Tuning a nanobody against a Rhizobium DUF6894 protein

Our target was a DUF6894 domain-containing protein from Rhizobium, with this sequence: MPRFYFNVVSDTGTVVDPDGSELATIEDARREAVQDARALMSQAILSGKDISARKIYICDEQGSLLLIVPFADTIRSAD

The starting binder was a nanobody of 118 residues: QVQLVESGGGLVRPGGSLRLSCAASGSISSFDEMGWYRQAPGKQRELVARISSGGGTNYADSVKGRFTISRDNAKNAVYLQMNSLKPEDTAVYYCNAVEASIDSEPYWGQGTQVTVSS

The predicted pose of the binder on its target:
């Protein structure tokens, strides 16, 4: 299975994913990134912090950047 | 909807230089990352250089010190200055752009051939 790397990028730097995850497709990787972003925002909100400006960069084993998932794109404004 | 068009490829002798250009049909300000990839016959496409909207750069080990990527948002263009070219740099070079959007896919150019041969 392909291996995808999920690096969290912010204004102050990048938290690198050193191990990656084996997933069948880029769509699976996108779903994992959505879940990761929401989990991180949830924890940040509990601490009174808004981290929705962060992004996840999904890369392959060759370092190719396949997709950028902004945290803000994983949630919707309340109706 | 944005189209990327590469130019500047060609035949060059070992030790020579080329400058690749990637012109976008629209604004590149929305692309968080732009870069160059290359693919030699029978090989996987590989990263050469990537530049962020903030100016940060990332290079493949095989090209560090020889290649320089730059980005000009006003001209909607990305450049790759290639110096000290070697036969192993022979490949089709592709421009690439990635938006910060959960719903978009990477944009790719059609490629430009670089051949390093005596």
């Amino acid at each position: 299975m392909p291996r995808f790397y999920f690096n969290v990028v912010s204004d102050t730097g990048t938290v690198v994913d050193p191990d990656g995850s084996e997933l069948a497709t880029i769509e699976d990787a996108r779903r994992e990134a959505v879940q990761d972003a929401r989990a991180l925002m949830s924890q940040a909100i509990l601490s009174g912090k808004d981290i929705s400006a962060r992004k996840i960069y999904i890369c392959d084993e060759q370092g190719s950047l396949l997709l950028i998932v902004p945290f803000a794109d994983t949630i919707r404004s309340a109706d | 909807q944005v189209q990327l068009v590469e130019s500047g490829g060609g035949l060059v002798r070992p030790g020579g230089s080329l400058r690749l250009s990637c012109a976008a049909s629209g604004s590149i300000s929305s692309f968080d990352e732009m870069g160059w990839y290359r693919q030699a016959p029978g090989k996987q496409r590989e990263l050469v250089a990537r530049i962020s909207s903030g100016g940060g750069t990332n290079y493949a080990d095989s090209v560090k010190g020889r290649f320089t990527i730059s980005r000009d948002n006003a001209k909607n263009a990305v450049y790759l200055q290639m110096n000290s070219l070697k036969p192993e740099d022979t490949a089709v070079y592709y421009c690439n752009a990635v938006e910060a959007s959960i719903d978009s896919e990477p944009y790719w150019g059609q490629g430009t051939q670089v051949t390093v041969s005596s």

The site centred on a target strand running from Leu66 to Pro70 and the loop leading into it, with Lys55 and Tyr57 on another strand and Arg30 and Asp73 in nearby helices. The nanobody's CDR1 met the target's Lys55 and Tyr57, its CDR2 and framework met the loop, and its CDR3 followed the central strand toward the helices. Residues are numbered sequentially along each chain, with no antibody scheme applied.

Every structure and outcome here was a prediction, untested by experiment. A script chose the swaps, and each candidate was built on the best design so far and compared with it.

We began in CDR3, with Ala100 to Arg and Ser101 to Asn. Ala100 had rested against the target's Lys55, and Ser101 had shared a backbone hydrogen bond with its Ile68. With these swaps made, the starting design was predicted to be much the better binder, and it stayed. The candidate could not be placed reliably on the target. Arginine beside a lysine may have brought both crowding and charge repulsion.

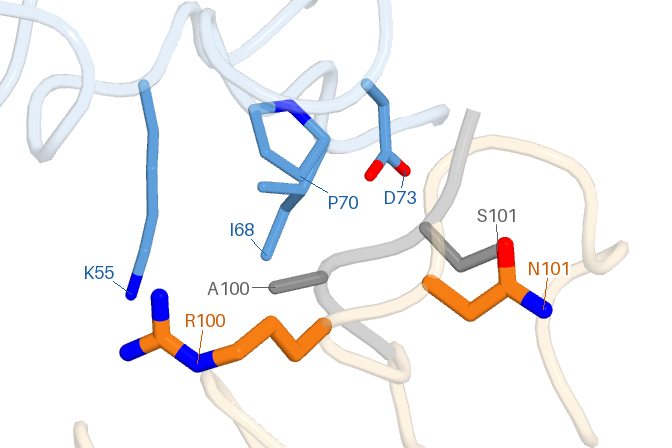
Ala100 to Arg and Ser101 to Asn, overlaid on the earlier pose near target Lys55 and Ile68, with old side chains gray, new ones orange and target residues blue. Dashes in these pictures mark polar contacts in a single prediction; a bond that most other predictions lack is treated as absent in the text.

Next came Glu33 to Ile and Ile102 to Tyr. Glu33 had hydrogen-bonded to the target's Tyr57, while Ile102 had nestled among its Arg30, Val69 and Asp73. The pair was a large predicted loss for binding, and no dependable complex emerged. Isoleucine cannot make glutamate's side-chain hydrogen bond, and tyrosine may have been too big for its place.

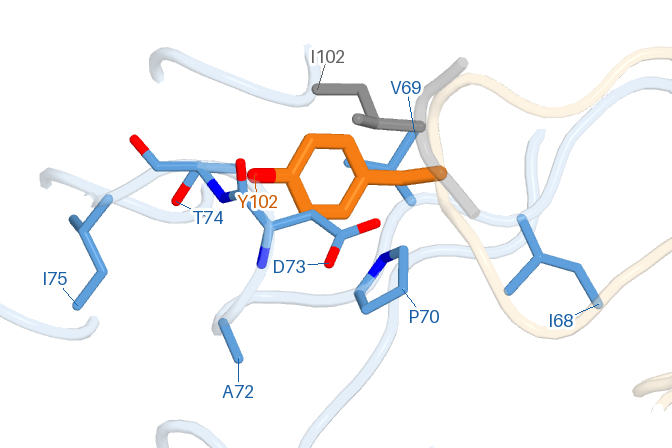
Ile102 to Tyr, overlaid on the earlier pose near target Val69, Pro70 and Asp73.

Another candidate combined Val98 to Phe with Ile102 to Asn. Val98 had lain on the target's hydrophobic Leu65, Leu67 and Ile68, and Ile102 against its Val69. The model returned severely impaired binding, with no trustworthy placement. Plausibly the ring crowded the strand, or polar asparagine was a poor substitute for a greasy side chain.

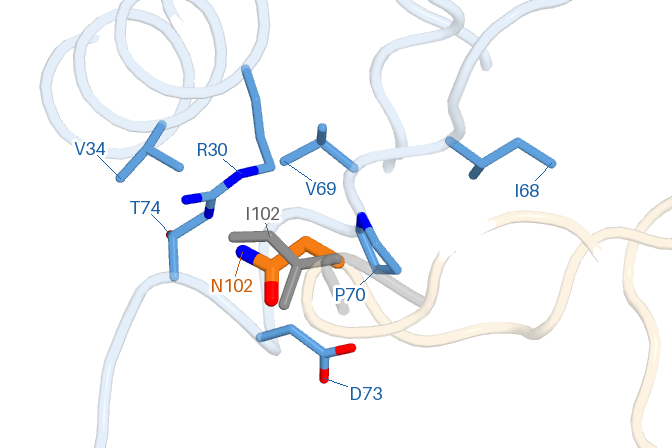
Ile102 to Asn, with target Arg30, Val34, Val69 and Asp73.

Then came Arg50 to Gly, in CDR2, and Ala100 to Val. Arg50 had touched the target's Leu65 and hydrogen-bonded to the backbone of its Gly63, and Ala100 had met its Lys55. Predicted target engagement fell far below that of the starting design. The geometry was uncertain, but glycine has no side chain to reach the loop, and branched valine may have needed more room than alanine.

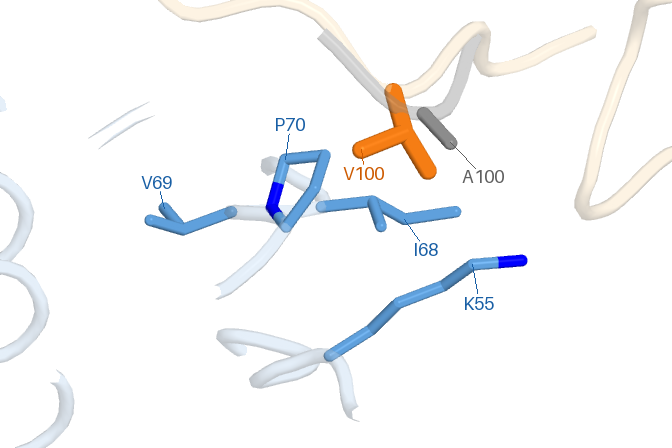
Ala100 to Val, overlaid on the earlier pose near target Lys55 and Ile68.

Asp32 to Gly, in CDR1, arrived with Ser104 to Gln, in CDR3. Asp32 had formed a salt bridge with the target's Lys55, whereas Ser104 had only grazed its Leu67. In this model, the swaps appeared to leave the nanobody worse at binding. No clear arrangement was found, though removing the lysine's acidic partner was one possible cause.

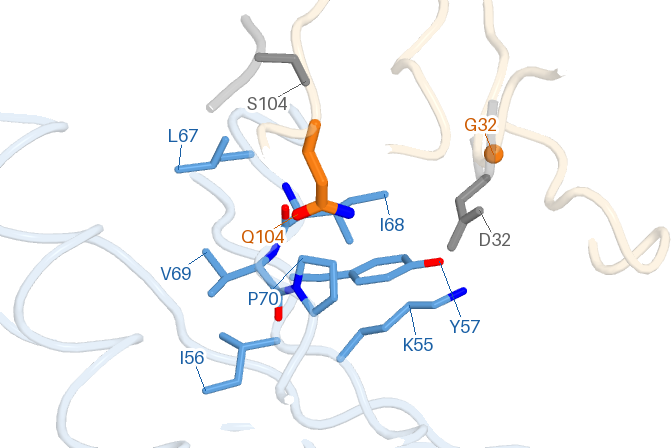
Asp32 to Gly and Ser104 to Gln, overlaid on the earlier pose near target Lys55 and Leu67.

Still on the starting design, we had Asp32 to Glu and, in CDR3, Glu99 to Phe. Asp32 had held that bridge to the target's Lys55, and Glu99 had just brushed its Ile68. With these swaps made, the starting design was predicted to be outperformed by a wide margin, and both were carried forward in the new best design so far.

Glu32 lay against the target's Lys55 and Ile68 without the salt bridge, and Phe99 still only brushed Ile68. Glutamate's extra methylene may have offered better packing, while phenylalanine may have helped shape CDR3. The contacts did not fully explain so large a gain, and neither swap could be credited alone.

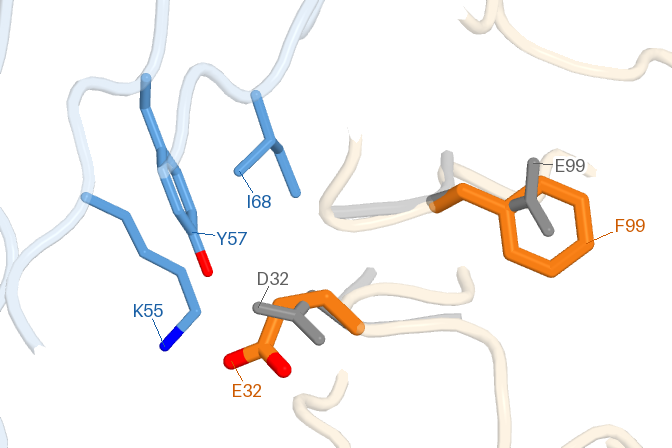
Asp32 to Glu and Glu99 to Phe, with target Lys55, Tyr57 and Ile68.

On that background came Arg50 to Phe and Phe99 to Leu. Arg50 had engaged the target's Gly63 and Leu65, and Phe99 had skimmed its Ile68. This was a large loss for modelled binding. Phe50 kept the contact with Leu65 but lacked the hydrogen bond to Gly63, and Leu99 remained peripheral. Hydrophobic contact perhaps could not replace arginine's polar tip, though an indirect cost at position 99 was also possible.

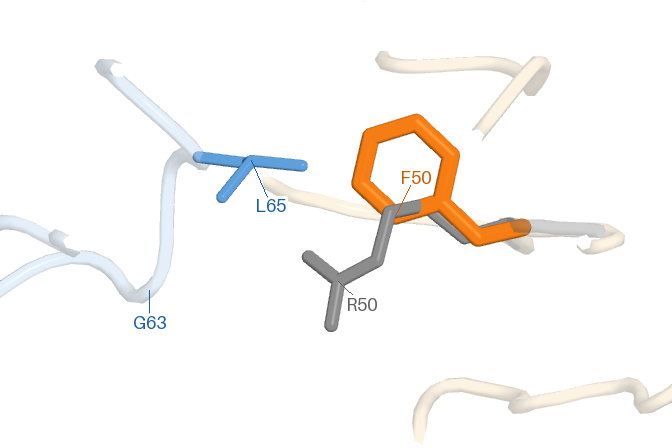
Arg50 to Phe, with target Gly63 and Leu65.

The next swaps were Glu32 to Asp and Val98 to Tyr. Glu32 had leaned on the target's Lys55 and Ile68, and Val98 on its Leu65 and Ile68. The model reported impaired binding. Tyr98 kept valine's contacts and added a hydrogen bond to the Leu65 backbone, but Asp32 had no stable partner, and the binder's Pro106 came away from the target's Leu66. The lost packing probably outweighed the added bond.

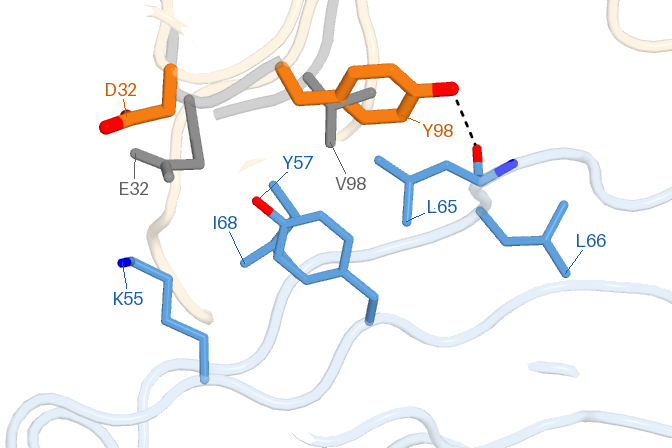
Glu32 to Asp and Val98 to Tyr, with target Lys55, Leu65 and Ile68.

Ser101 to Gly was paired with Asp103 to Tyr, both in CDR3. In the best design so far, Ser101 had only light contact with the target, and Asp103 had nothing persistent. Computed engagement was reduced. Gly101 made a backbone hydrogen bond with the target's Ile68, Tyr103 reached its Arg30, and Glu32 bridged to its Lys55. However, the binder's Ala100 left Lys55, and its Ile102 moved onto the target's Thr74, giving up Val69 and a hydrogen bond to Asp73. A more flexible loop may have settled less favorably.

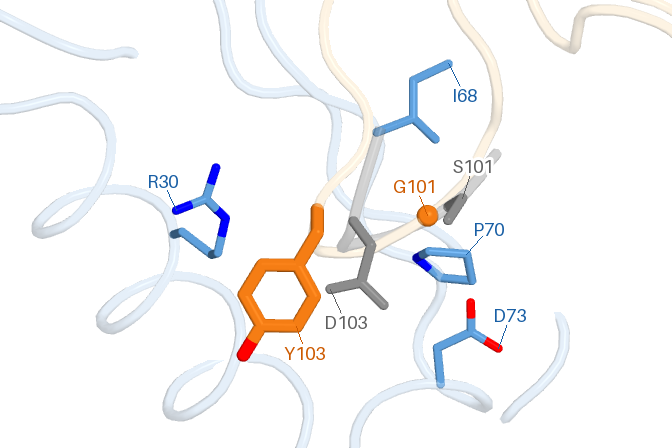
Ser101 to Gly and Asp103 to Tyr, with target Arg30, Ile68 and Asp73.

We then saw Arg50 to Tyr with Ala100 to Ile. The arginine had held the target's loop at Gly63 and Leu65, and the alanine had adjoined its Lys55. In this model, the nanobody appeared far worse at binding and found no convincing position. Tyrosine may have been unable to reproduce arginine's hydrogen bond, and isoleucine may have been too bulky.

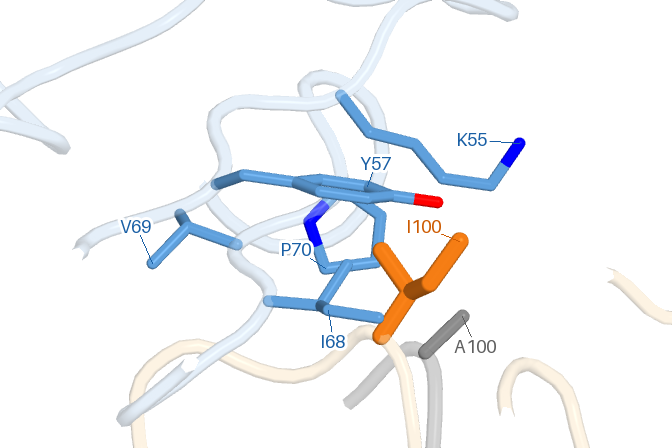
Ala100 to Ile, overlaid on the earlier pose near target Lys55, Tyr57 and Ile68.

Ala100 to Leu and Pro106 to Leu changed CDR3 residues that had touched the target's Lys55 and Leu66, respectively. With both leucines in, the best design so far was expected to remain by far the better binder. The candidate's contacts could not be assigned with confidence. Both positions may have lain too close to the target for a longer side chain.

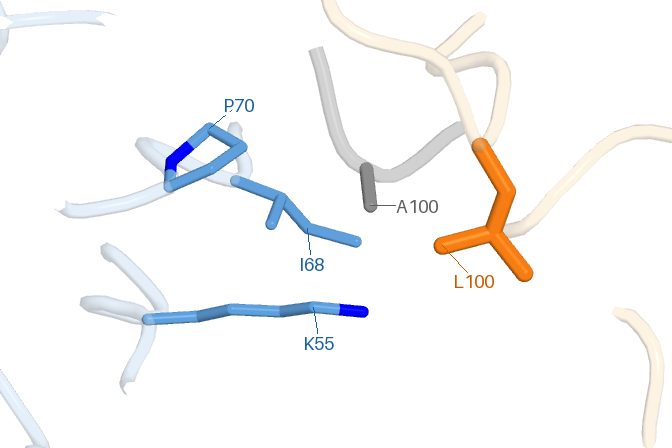
Ala100 to Leu, with target Lys55, Ile68 and Pro70.

After that came Val98 to Ile and Ile102 to Leu. Val98 had covered the target's Leu65 and Ile68, and Ile102 had sat among its Arg30, Val69 and Asp73. The swaps were a heavy predicted loss for binding. Both new side chains kept those neighbors, but the backbone at 102 lost a hydrogen bond to Arg30, and the binder's Pro106 parted from the target's Leu66. Small differences in shape may have displaced CDR3, although the contacts only partly accounted for the drop.

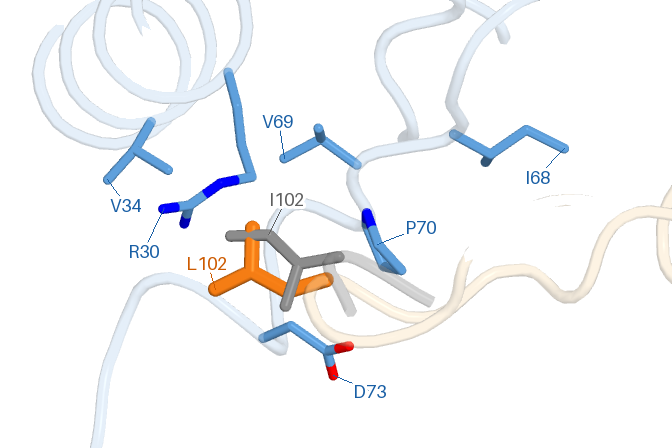
Ile102 to Leu, with target Arg30, Val69 and Asp73.

Ser101 to Thr and Ser104 to Gly replaced serines at the edge of the interface, each glancing off the target around Leu67. The calculation gave impaired binding. The new residues were similarly marginal, so the contacts offered no explanation. Altered backbone preferences in the loop were one possibility.

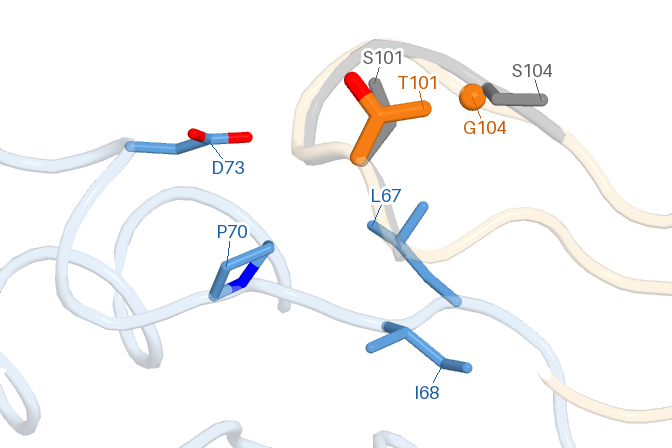
Ser101 to Thr and Ser104 to Gly, with target Leu67, Ile68, Pro70 and Asp73.

Glu33 to Asp was tried with Arg50 to Thr. Glu33 had hydrogen-bonded to the target's Tyr57 and Arg50 to its Gly63, and both had touched its Leu65. Modelled engagement dropped sharply relative to the best design so far, leaving no reliable structure. Both replacements were shorter and may have fallen short of their partners, even though aspartate kept the charge.

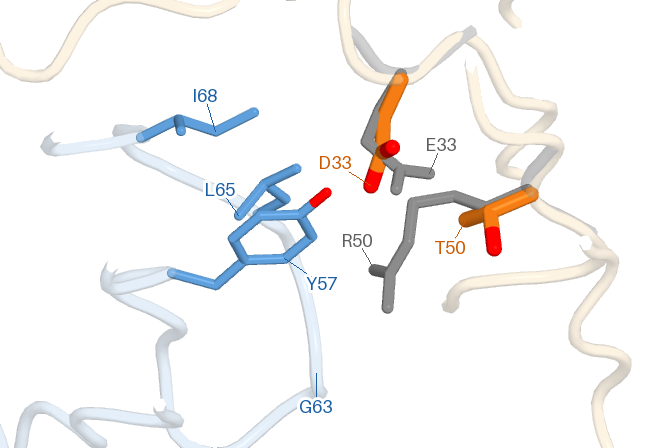
Glu33 to Asp and Arg50 to Thr, overlaid on the earlier pose near target Tyr57, Gly63 and Leu65.

Next were Phe99 to Gly and Ala100 to Asp. Phe99 had scarcely met the target's Ile68, while Ala100 had rested on its Lys55. In this model, the swaps seemed to leave a much poorer binder. Yet Asp100 and Glu32 both formed salt bridges with that lysine, and Val98 gained contact with the target's Leu67. The contacts therefore did not explain the result. Stripping water from aspartate, or loosening the loop with glycine, may have cost more than the bridges returned.

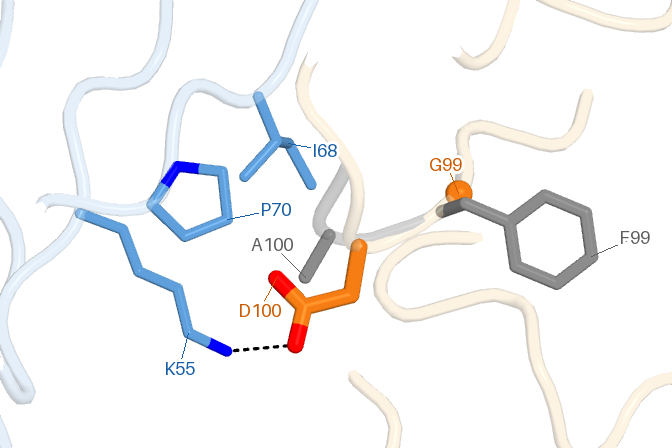
Phe99 to Gly and Ala100 to Asp, with target Lys55, Ile68 and Pro70.

Another candidate joined Asp103 to Tyr with Pro106 to Ala. Asp103 had lacked a regular partner, and Pro106 had lain against the target's Leu66. With these swaps made, the best design so far was predicted to be outperformed, and the candidate took its place, carrying both forward.

Ala106 stayed against Leu66 and added a backbone hydrogen bond to it, while Tyr103 made no lasting target contact. The binder's Glu105 now touched the target's Ile26 and formed a salt bridge with its Arg30, and Val98 reached its Leu67. In exchange, the binder's Gln44 lost a hydrogen bond to the target's Gln62, and Arg50 eased off the target's Leu65. Alanine has the backbone NH that proline lacks, which plausibly suited pairing with the strand, but its effect was not isolated.

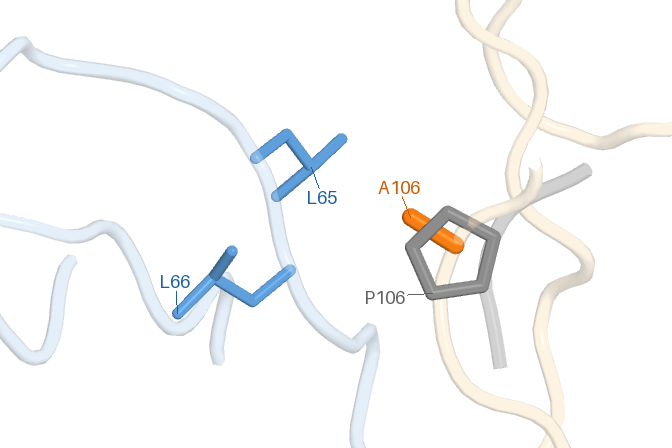
Pro106 to Ala, with target Leu65 and Leu66.

From there we had Glu32 to Asp and Ser101 to Gly. Glu32 had been resting on the target's Ile68, which Ser101 only grazed. The pair was a large loss for computed binding. Asp32 formed a salt bridge with the target's Lys55, and Gly101 a backbone hydrogen bond with its Ile68. But the binder's Ala100 shifted from Lys55 to the target's Ile68 and Pro70, and Ile102 lost its packing with the target's Arg30 and Val69. As in the earlier Gly101 candidate, the bond seemed to come at the expense of the neighboring residues' fit.

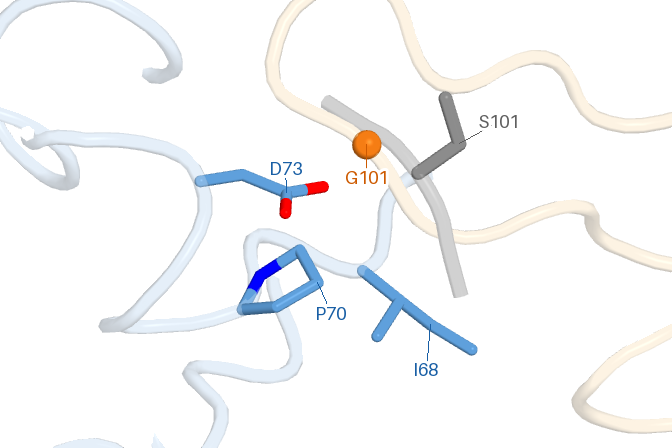
Ser101 to Gly, with target Ile68, Pro70 and Asp73.

Glu32 to Ile came with Glu105 to Phe. Glu32 had touched the target's Ile68, and Glu105, in CDR3, its Ile26 and Arg30. The model indicated greatly impaired binding and gave no secure placement. Phenylalanine could not keep the salt bridge to Arg30, and removing acids near the target's basic residues probably weakened the charge match.

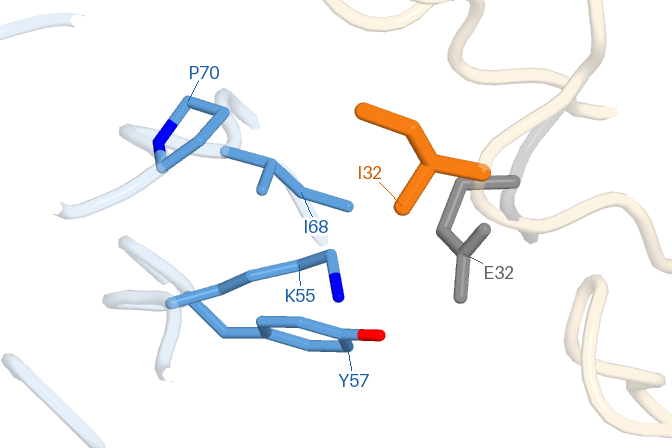
Glu32 to Ile, with target Lys55, Tyr57 and Ile68.

Arg50 to Tyr was also combined with Ser101 to Ile. By then Arg50 had only faint contact with the target's Gly63 and Leu65, as did Ser101 with its central strand and Asp73. Predicted engagement was far below that of the best design so far, and the complex was unresolved. Such light contacts explained little, though bulkier shapes may not have fitted there.

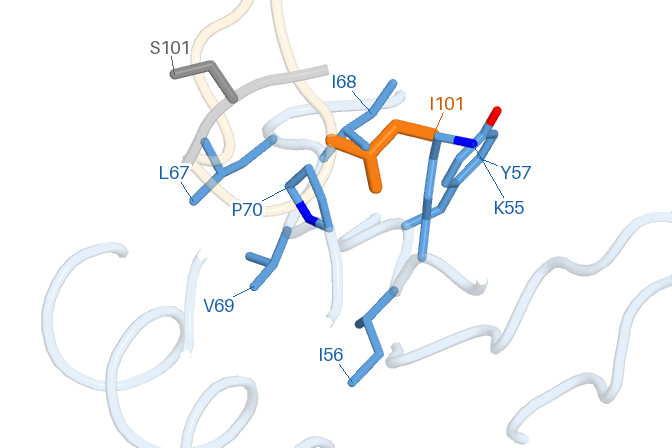
Ser101 to Ile, overlaid on the earlier pose near target Leu67, Ile68 and Pro70.

The best design overall carried Asp32 to Glu, Glu99 to Phe, Asp103 to Tyr and Pro106 to Ala. It was predicted to bind far better than the start, with a confidently modelled interface. Its sequence was: QVQLVESGGGLVRPGGSLRLSCAASGSISSFEEMGWYRQAPGKQRELVARISSGGGTNYADSVKGRFTISRDNAKNAVYLQMNSLKPEDTAVYYCNAVFASIYSEAYWGQGTQVTVSS

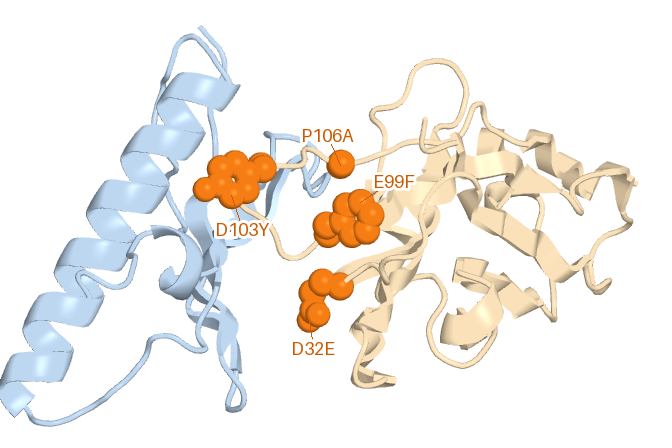
The whole final complex, with the target pale blue, the binder pale orange and the side chains that differ from the start as orange spheres.

So what did this target want? Because swaps came in pairs, the lessons for single positions were inferences. The predictions favored a CDR3 fitted closely to the target's hydrophobic strand. That meant valine at 98 against the target's Leu65, Leu67 and Ile68, a small alanine at 100 beside its Lys55, and isoleucine at 102 among its Arg30, Val69 and Asp73. It also meant an acid at 105 for the target's Arg30, and a small residue with a free backbone NH at 106 for its Leu66.

Elsewhere, they favored the reach of glutamate at 32 and 33, toward the target's Ile68 and Tyr57. The binder's Tyr37, Gln44, Arg45, Asn96 and Trp108, never varied, held the target's loop from Asp60 to Leu65. The binder's Arg50, Phe99 and Ser101 seemed worth keeping despite little direct contact. The predictions argued against enlarging positions 98 or 100, reshaping 102, shortening the CDR1 acids, or putting glycine into CDR3, and against trusting a new hydrogen bond or salt bridge when the packing around it gave way.